Student: The target is an HTH cro/C1-type domain-containing protein from Micrococcales. Its site combines the N-terminal stretch with neighbouring helices, and the binder is a nanobody.

The target sequence is: MQGTMKIPSDLGLMVMAVRKRHNLAQVELAQRLGVSQRYLSELETGRPKVLNAKLLQLLTDLGIELSFREVG

The starting nanobody is: QVQLVETGGGLVQAGGSLRLSCVASGGTSNILGVGWFRQAPGKERDFVAGINWKSGTTYYQDSVKGRFTISRDNAKNTVYLQMNSLKPEDTAVYYCKADVKGEGNDDDTEDVWGRGTLVTVSS

A model of the two together, with the target as the first chain:
């Protein structure tokens, strides 16, 4: 599964899709990832988050790879 | 409260094209994303393509990328799946799914599914 990110909710929907493919409730996944359910809910619904080591590790644990391409 | 109706399924020969539609109604402002899933006989329901309801950003399962295109018409609350270069292995019941924001800021989302539309690709 592959997509681009225009706004924060694009990443959030990818996180949600991965979670739901594994049949996990938000609370279950949040527990496995060591984050609060509130943090995960905010991420999935597109509230802006700092792109820090915590978020990058969460994405890695989910098997989500971020990449970039200069358009031009 | 959100309801989804799929249309456009049918019989098509390999190499052909088909366009599916998913019309959303009721509470559509709470939709976060819409996706297409498919289930072949004896198999689990698999993701095909998805679209962010607000941004229009799309994402695809690798097996359909380049052949299928998901799109939306905001004015009609409709999501489309254009299926080109169809193969017999694309034969399945296709379901539209909405990811709907939970009521009362309960945090978890709700899945809303359509009834499905059958696509048969003959060799």
């Amino acid at each position: 599964m592959q997509g681009t990110m225009k706004i924060p909710s694009d990443l959030g929907l990818m996180v949600m899709a991965v979670r739901k493919r594994h049949n996990l409730a938000q609370v279950e996944l949040a527990q496995r990832l060591g984050v609060s359910q509130r943090y995960l809910s905010e991420l999935e619904t597109g509230r802006p988050k700092v792109l820090n080591a915590k978020l990058l590790q969460l994405l890695t644990d989910l098997g989500i790879e971020l990449s970039f391409r200069e358009v031009g | 409260q959100v309801q989804l109706v799929e249309t456009g399924g049918g019989l098509v020969q390999a190499g052909g094209s088909l366009r599916l539609s998913c019309v959303a109604s009721g509470g559509t402002s709470n939709i976060l994303g819409v996706g297409w899933f498919r289930q072949a006989p004896g198999k689990e329901r698999d993701f095909v393509a998805g679209i962010n309801w607000k941004s229009g950003t799309t994402y695809y399962q690798d097996s359909v990328k380049g052949r299928f295109t998901i799109s939306r018409d905001n004015a009609k609350n409709t999501v489309y799946l254009q299926m080109n270069s169809l193969k017999p292995e694309d034969t399945a019941v296709y379901y539209c799914k909405a990811d709907v924001k939970g009521e009362g800021n309960d945090d978890d989302t709700e899945d809303v599914w359509g009834r499905g539309t059958l696509v048969t690709v003959s060799s």

Tutor: All structures and binding outcomes here are computed, and none has been measured. Numbering runs sequentially along each chain, without an antibody scheme. Changed residues are the nanobody's, and the partners they touch are the target's. Each mutant is made from, and compared with, the current lead, initially the starting design.

Student: In CDR2, Ser55 hydrogen-bonds to target Asp10 and rests against Ile7. In CDR3, Asp108 forms a salt bridge with target Arg19 and hydrogen-bonds to Gln26. What do Ser55 to Asn and Asp108 to Gln do?

Tutor: They give a large predicted loss, and the nanobody can no longer be placed reliably. Asparagine may be too long for serine's place, though either change could be responsible.

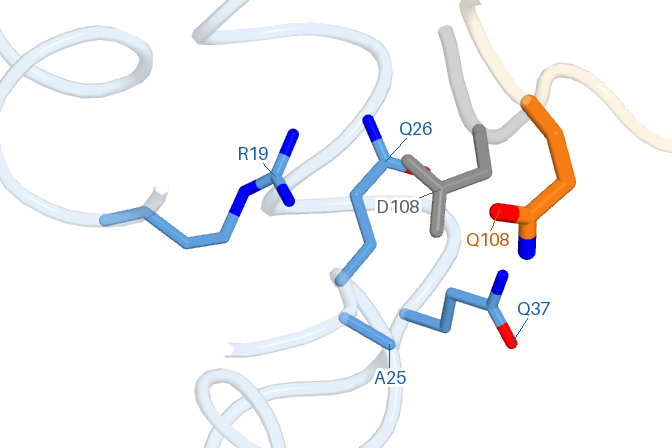
Asp108 to Gln is overlaid on the lead's pose, with the old side chain gray, the new one orange, and target Arg19 and Gln26 among the blue residues. In every panel, a dashed line is a polar contact in that particular model; a bond that most other predictions lack is treated as absent in the text.

Student: What about Asn52 to Tyr with Asp106 to Pro? Asn52 hydrogen-bonds to target Ser9 and Asp10 and touches Leu13, while Asp106 grazes Gln37.

Tutor: Computed binding goes down, leaving the pose uncertain. The ring may crowd the target helix, or proline may constrain CDR3.

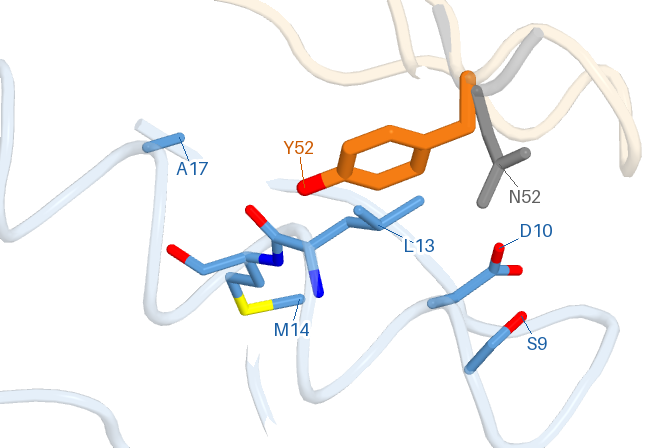
Asn52 to Tyr is shown with target Ser9, Asp10 and Leu13.

Student: Suppose the side chains facing target Asp10 and Arg19 shrink, with Ser55 to Gly and Asp108 to Ser?

Tutor: That is predicted to be strongly deleterious. No dependable complex emerges, but glycine has no hydroxyl to offer Asp10, which may contribute.

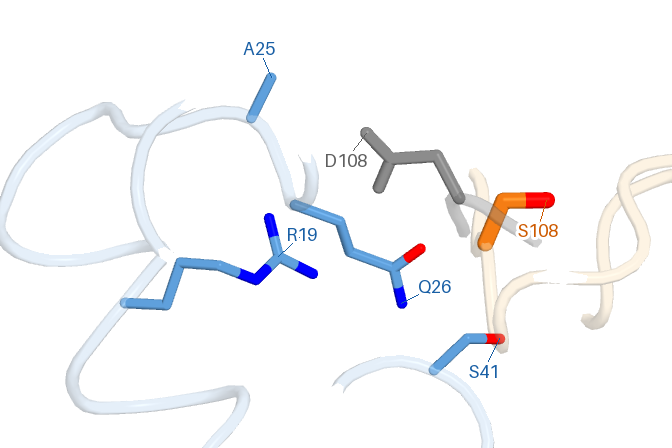
Asp108 to Ser is overlaid on the lead's pose near target Arg19 and Gln26.

Student: Take Asn52 to Arg, Ser55 to Lys and Thr58 to Ile. Asn52 and Ser55 bond to target Asp10, and Thr58 brushes Gln2 and Gly3.

Tutor: Computed binding falls steeply, with no settled pose. Positive charges might seem suited to aspartate, but these long side chains probably cannot reproduce the close hydrogen bonds.

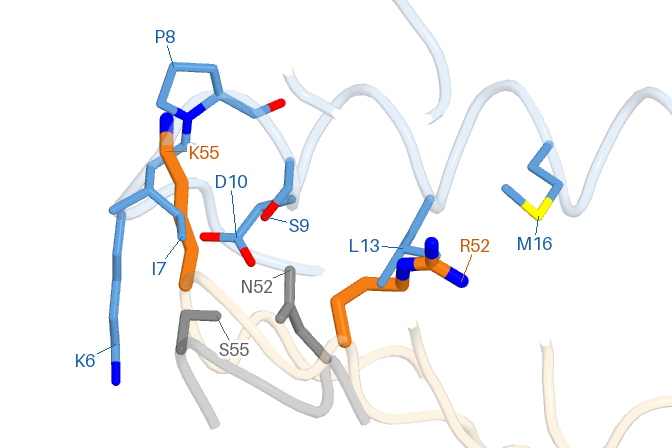
Asn52 to Arg and Ser55 to Lys are overlaid near target Ile7, Asp10 and Leu13.

Student: Tyr59 lies against target Met1 and Met14. How does Tyr59 to Leu fare with Asn52 to Val, beside target Asp10?

Tutor: The predicted loss is large, and the placement is unreliable. Leucine may cover the methionines less well than a ring, and valine gives up asparagine's hydrogen bonds.

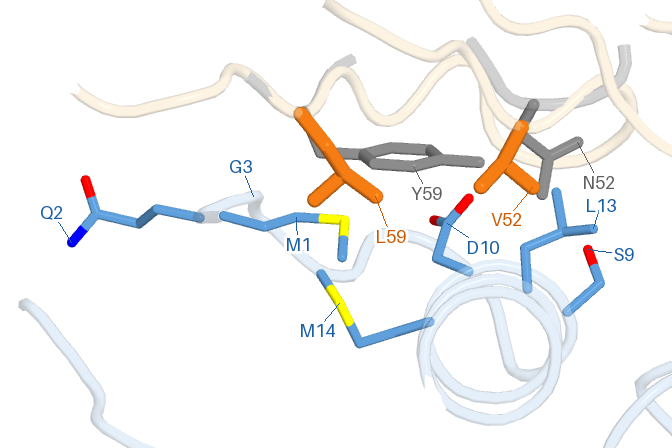
Tyr59 to Leu and Asn52 to Val are overlaid near target Met1, Asp10 and Met14.

Student: Both Ser55 and Thr57 hydrogen-bond to target Asp10. What follows from Ser55 to Lys and Thr57 to Val?

Tutor: Computed binding goes down sharply. The new contacts are unknown, but removing both hydroxyls probably leaves that carboxylate short of partners.

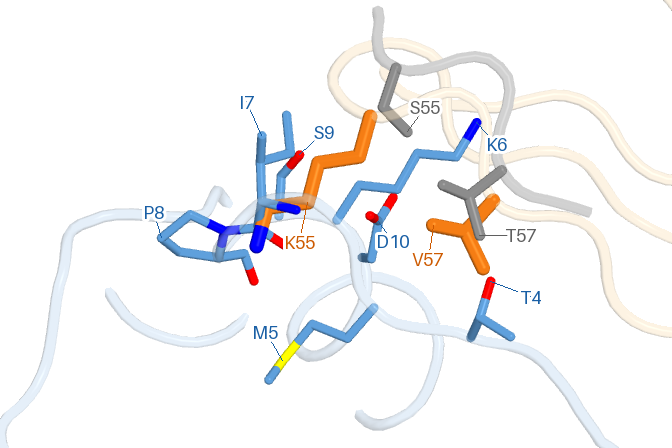
Thr57 to Val and Ser55 to Lys are overlaid near target Lys6, Ile7 and Asp10.

Student: And Gly33 to Phe, Ser55 to Asn and Asp107 to Tyr? Gly33, in CDR1, skims target Leu13, Ser55 bonds to Asp10, and Asp107 lightly meets Gln26 and Ser41.

Tutor: Together they bring a large predicted loss and no trustworthy pose. Either new ring could clash, and the serine hydroxyl is again missing.

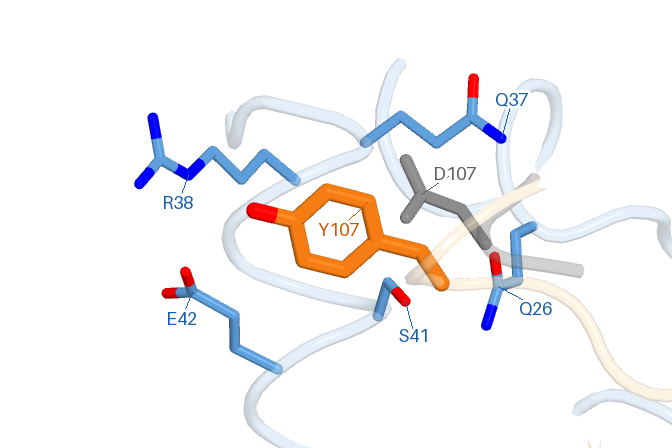
Asp107 to Tyr is overlaid near target Gln26, Gln37 and Ser41.

Student: What of Asn52 to Thr, by target Asp10 and Leu13, with Tyr59 to Phe, by the methionines?

Tutor: This mutant is predicted to be strongly deleterious, and its pose is unresolved. Tyrosine's hydroxyl may matter, or threonine, branched near the backbone like valine, may fit poorly.

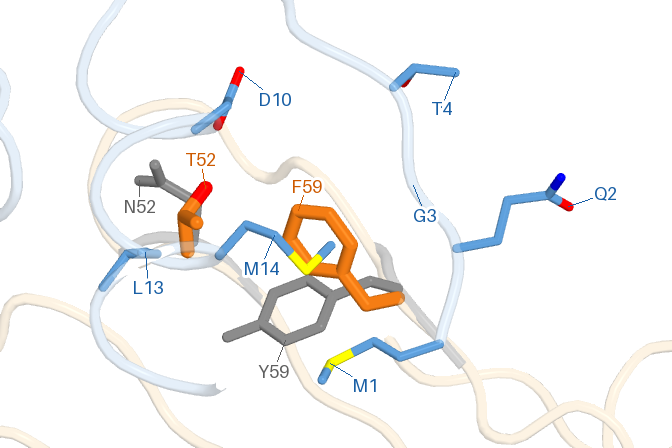
Tyr59 to Phe and Asn52 to Thr are overlaid near target Met1, Asp10 and Met14.

Student: Thr28 has no lasting target contact, while Thr57 leans on and bonds to Asp10. How about Thr28 to Ile and Thr57 to Ser?

Tutor: The pair is predicted to be neutral, so the starting design remains the current lead. Ile28 stays out of contact and Ser57 keeps the hydrogen bond, suggesting that threonine's methyl is dispensable.

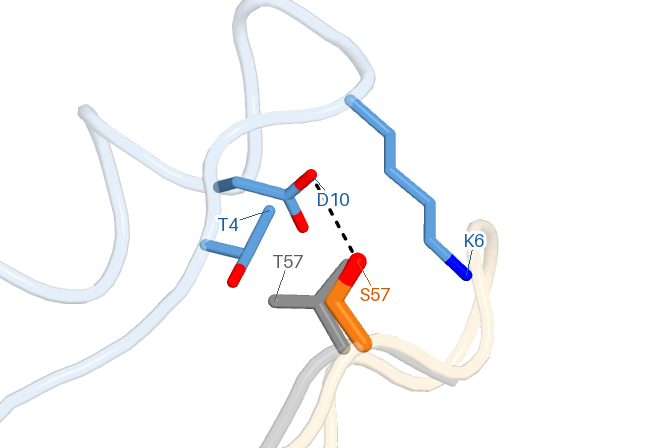
Thr57 to Ser is shown with target Thr4, Lys6 and Asp10.

Student: Consider Asn52 to Tyr, Lys54 to Ile and Asp108 to Gly. Asn52 bonds to target Ser9 and Asp10, Lys54 grazes Ile7, and Asp108 pairs with Arg19.

Tutor: There is a predicted loss, without a reliable pose. Tyrosine may again be too bulky, but its effect cannot be separated from the others.

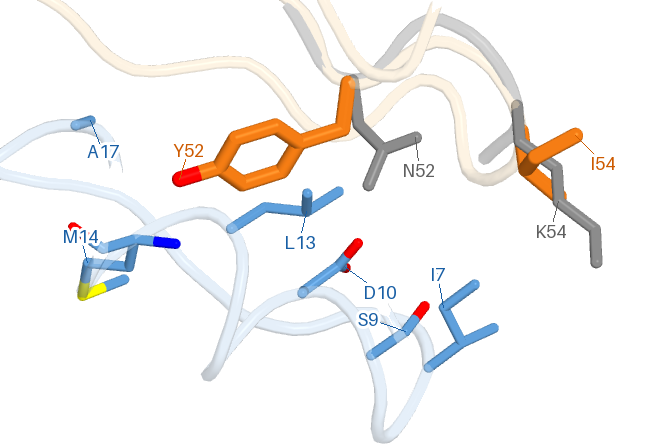
Asn52 to Tyr and Lys54 to Ile are shown with target Ile7, Asp10 and Leu13.

Student: Gly104 makes no persistent contact, and Asp107 only brushes target Gln26 and Ser41. What happens with Gly104 to Glu and Asp107 to Leu?

Tutor: Computed binding goes up, and this mutant becomes the current lead. Leu107 settles against target Gln37, Arg38 and Ser41, while its backbone hydrogen-bonds to Gln26 and Ser41. Glu104 finds no steady partner, so better seating of the loop by leucine is the likelier explanation, though neither change is tested alone.

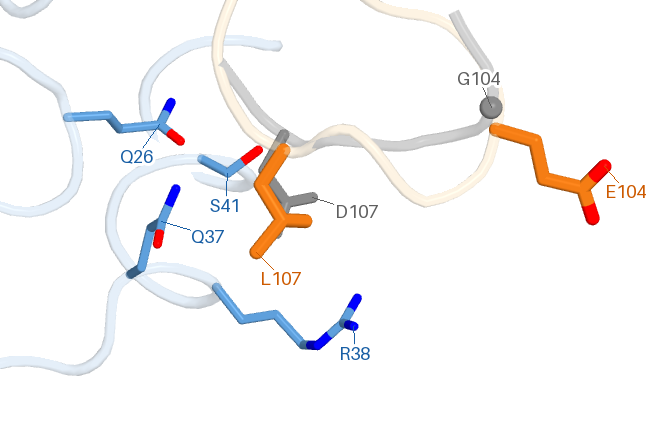
Asp107 to Leu and Gly104 to Glu are shown with target Gln26, Gln37, Arg38 and Ser41.

Student: Now take Asn52 to Leu, Thr57 to Ser and Lys101 to Gln. Asn52 and Thr57 bond to target Asp10, and Lys101 has no regular partner.

Tutor: This is a predicted gain, and all three join the current lead. Leu52 nestles against target Asp10, Leu13 and Met14. Ser57 keeps its Asp10 bond and adds one to the Lys6 backbone, and Gln101 grazes Thr45. Nanobody Leu32 now reaches target Leu13, and Tyr59 reaches Ala17, although Asp108 loses its bond to the Gln26 backbone. Leucine plausibly suits this hydrophobic patch by reaching farther than valine or threonine without tyrosine's bulk or arginine's charge, but the credit belongs to the set.

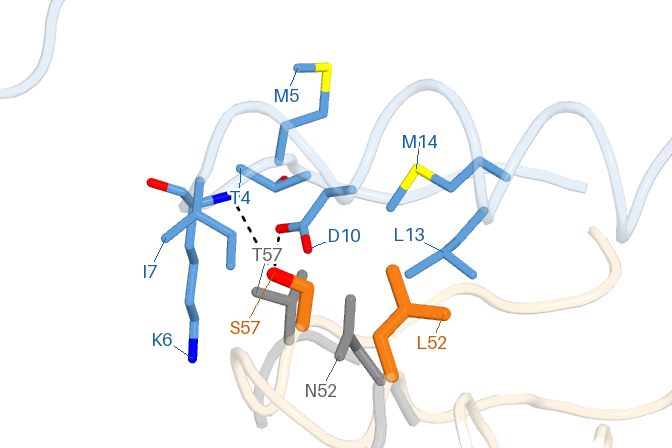
Thr57 to Ser and Asn52 to Leu are shown with target Lys6, Asp10, Leu13 and Met14.

Student: Asp99 touches target Met16 and forms a salt bridge with Lys20. Asp108 pairs with Arg19 but lies near the like-charged Glu44. What do Asp99 to Glu and Asp108 to Asn do?

Tutor: Computed binding drops a long way, and no clear pose remains. Glutamate keeps the charge, so its extra length may disturb the Lys20 pairing. Neutralising Asp108 could also contribute.

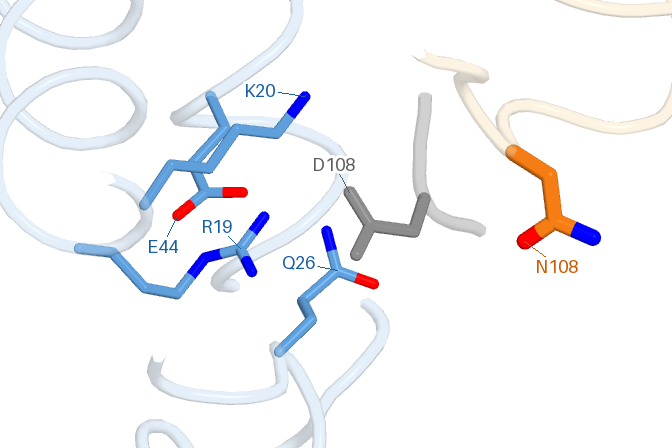
Asp108 to Asn is overlaid near target Arg19, Gln26 and Glu44.

Student: And Ser55 to Ala, Tyr59 to Asn and Asp99 to Leu? Ser55 meets target Asp10, Tyr59 covers Met1 and Ala17, and Asp99 pairs with Lys20.

Tutor: The combination is predicted to be highly deleterious. Its placement is uncertain, perhaps because a hydroxyl, an aromatic surface and a salt bridge disappear together.

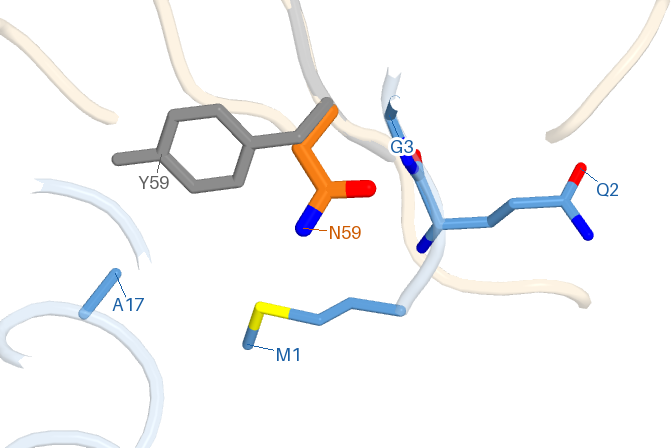
Tyr59 to Asn is overlaid near target Met1 and Ala17.

Student: What about Val100 to Ala and Asp108 to Lys? Val100 has no stable contact, and Asp108 sits by target Arg19, Gln26 and Glu44.

Tutor: Computed binding is about unchanged, so the current lead stays. Neither new residue holds a contact. Nanobody Asp106 gains a salt bridge with target Arg47, while Leu107 trades its backbone bonds and Gln37 contact for contact with Glu42. This rearrangement may compensate, suggesting that the Arg19 bridge is replaceable and that earlier losses cannot simply be blamed on position 108.

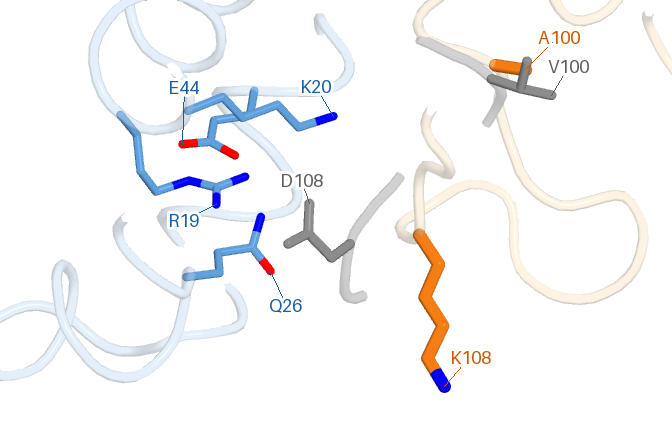
Asp108 to Lys and Val100 to Ala are shown with target Arg19, Gln26 and Glu44.

Student: Gly56 skims target Lys6, Ser57 bonds to Lys6 and Asp10, and Asp111 pairs with Lys20. How do Gly56 to Lys, Ser57 to Pro and Asp111 to Gly fare?

Tutor: They produce a large predicted loss with no convincing pose. Proline removes the hydroxyl and may distort CDR2, while glycine deprives Lys20 of an acidic partner.

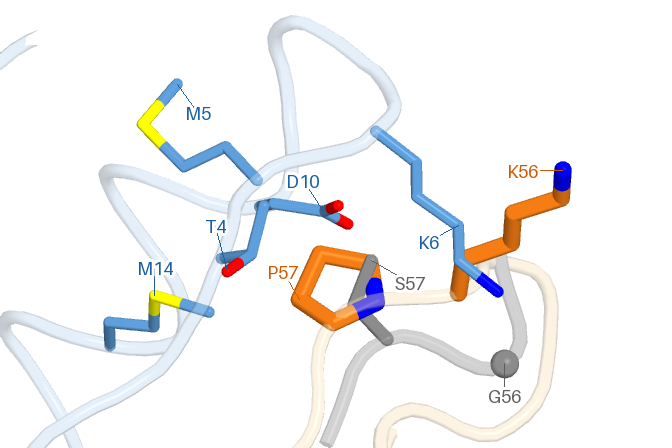
Ser57 to Pro and Gly56 to Lys are overlaid near target Lys6 and Asp10.

Student: Thr109 rests on target Met16 and hydrogen-bonds to Lys20. What if Thr109 to Ser accompanies Ser57 to Thr, beside target Lys6 and Asp10?

Tutor: Computed binding goes down greatly, and the pose is doubtful. Both hydroxyls survive, and the reverse swap at 57 appears in a neutral mutant, so the contacts do not readily explain this.

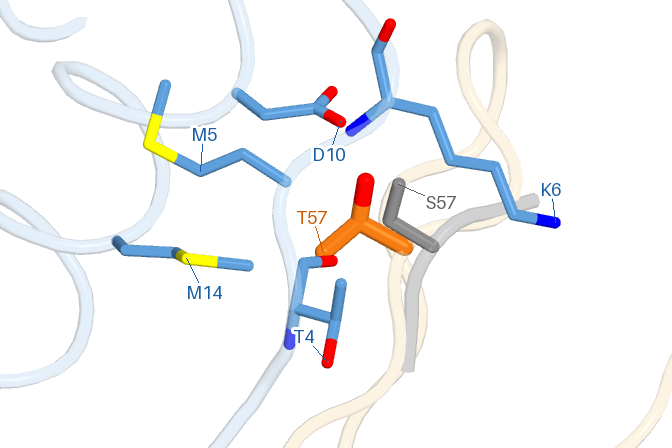
Ser57 to Thr is overlaid near target Lys6, Asp10 and Met14.

Student: Neither Gly33 nor Gly102 consistently touches the target in the current lead. What about Gly33 to Ala and Gly102 to Arg?

Tutor: The pair is predicted to be beneficial and enters the current lead. Neither new side chain makes a steady contact. Nanobody Gln101 sits more firmly against target Thr45, while Leu107 leaves Gln37 and the Asp108 backbone loses its Gln26 bond. These shifts hardly explain the result, though replacing glycines may stiffen the loops.

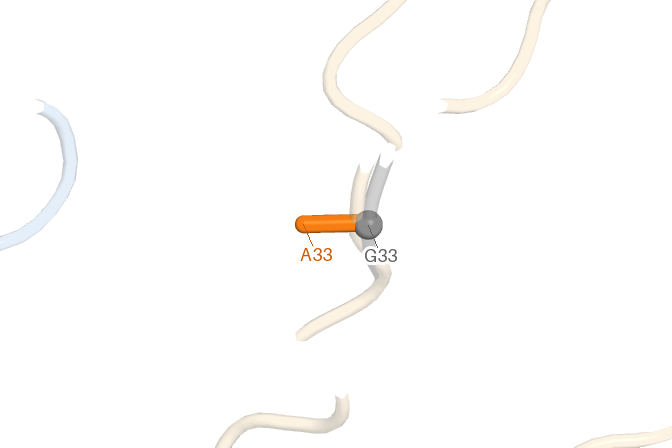
Gly33 to Ala is shown, with no target residue near enough to draw.

Student: And Gly56 to Gln, at the edge of target Lys6, with Thr109 to Tyr, where threonine meets Met16 and bonds to Lys20?

Tutor: The predicted loss is large. Gln56 still only grazes Lys6. Tyr109 touches target Met16, Lys20, Glu44 and Thr45, and hydrogen-bonds to Glu44 in place of Lys20. Meanwhile nanobody Leu32 and Gln101 lose Thr45, and Asp108 loses Gln26. The ring may win its contacts by displacing its neighbours.

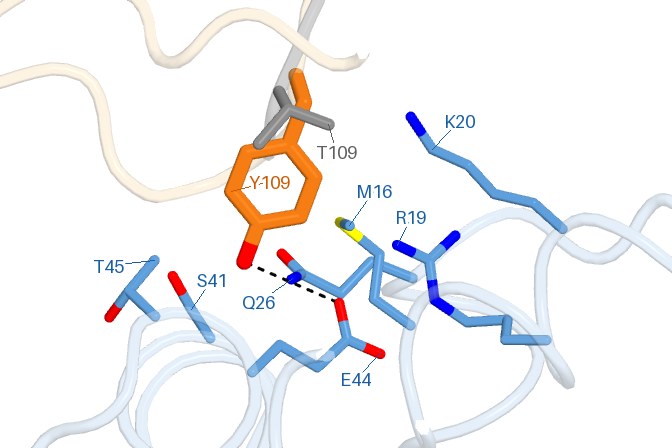
Thr109 to Tyr is shown with target Met16, Lys20, Glu44 and Thr45.

Student: Which design is best overall?

Tutor: It carries Gly33 to Ala, Asn52 to Leu, Thr57 to Ser, Lys101 to Gln, Gly102 to Arg, Gly104 to Glu and Asp107 to Leu. It shows a large predicted gain over the start, with moderate confidence in the modelled interface.

Its sequence is: QVQLVETGGGLVQAGGSLRLSCVASGGTSNILAVGWFRQAPGKERDFVAGILWKSGSTYYQDSVKGRFTISRDNAKNTVYLQMNSLKPEDTAVYYCKADVQREENDLDTEDVWGRGTLVTVSS

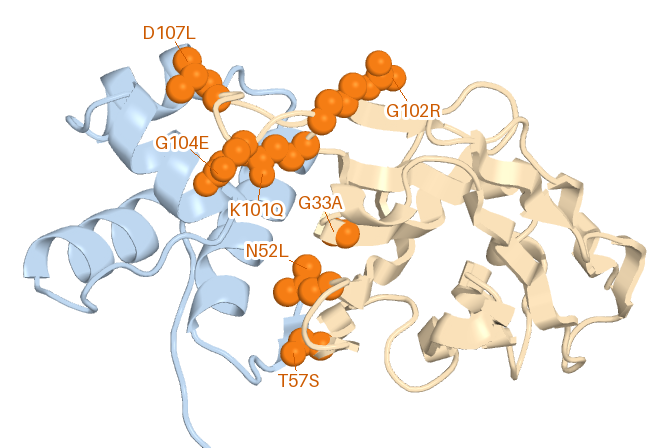
The whole final complex shows the target in pale blue, the nanobody in pale orange, and side chains differing from the start as orange spheres.

Student: So what does this target want from a binder?

Tutor: In CDR2, the predictions favor small hydroxyl side chains at 55 and 57 around target Asp10, leucine at 52 against Leu13 and Met14, and tyrosine at 59 over Met1 and Ala17. Framework Phe47, Tyr60 and Lys65 also meet the target's N-terminus, though none is varied.

In CDR3, they favor aspartates at 99 and 111 and threonine at 109 around target Met16 and Lys20, with leucine at 107 against Ser41. Position 108 appears more negotiable, and replacing the glycines at 33 and 102 may help indirectly.

They disfavor mutants that replace Ser55 or Tyr59, disturb the partners of target Lys20, or put tyrosine at 52 or 109. Because every mutant combines changes, each preference for a single position remains an inference.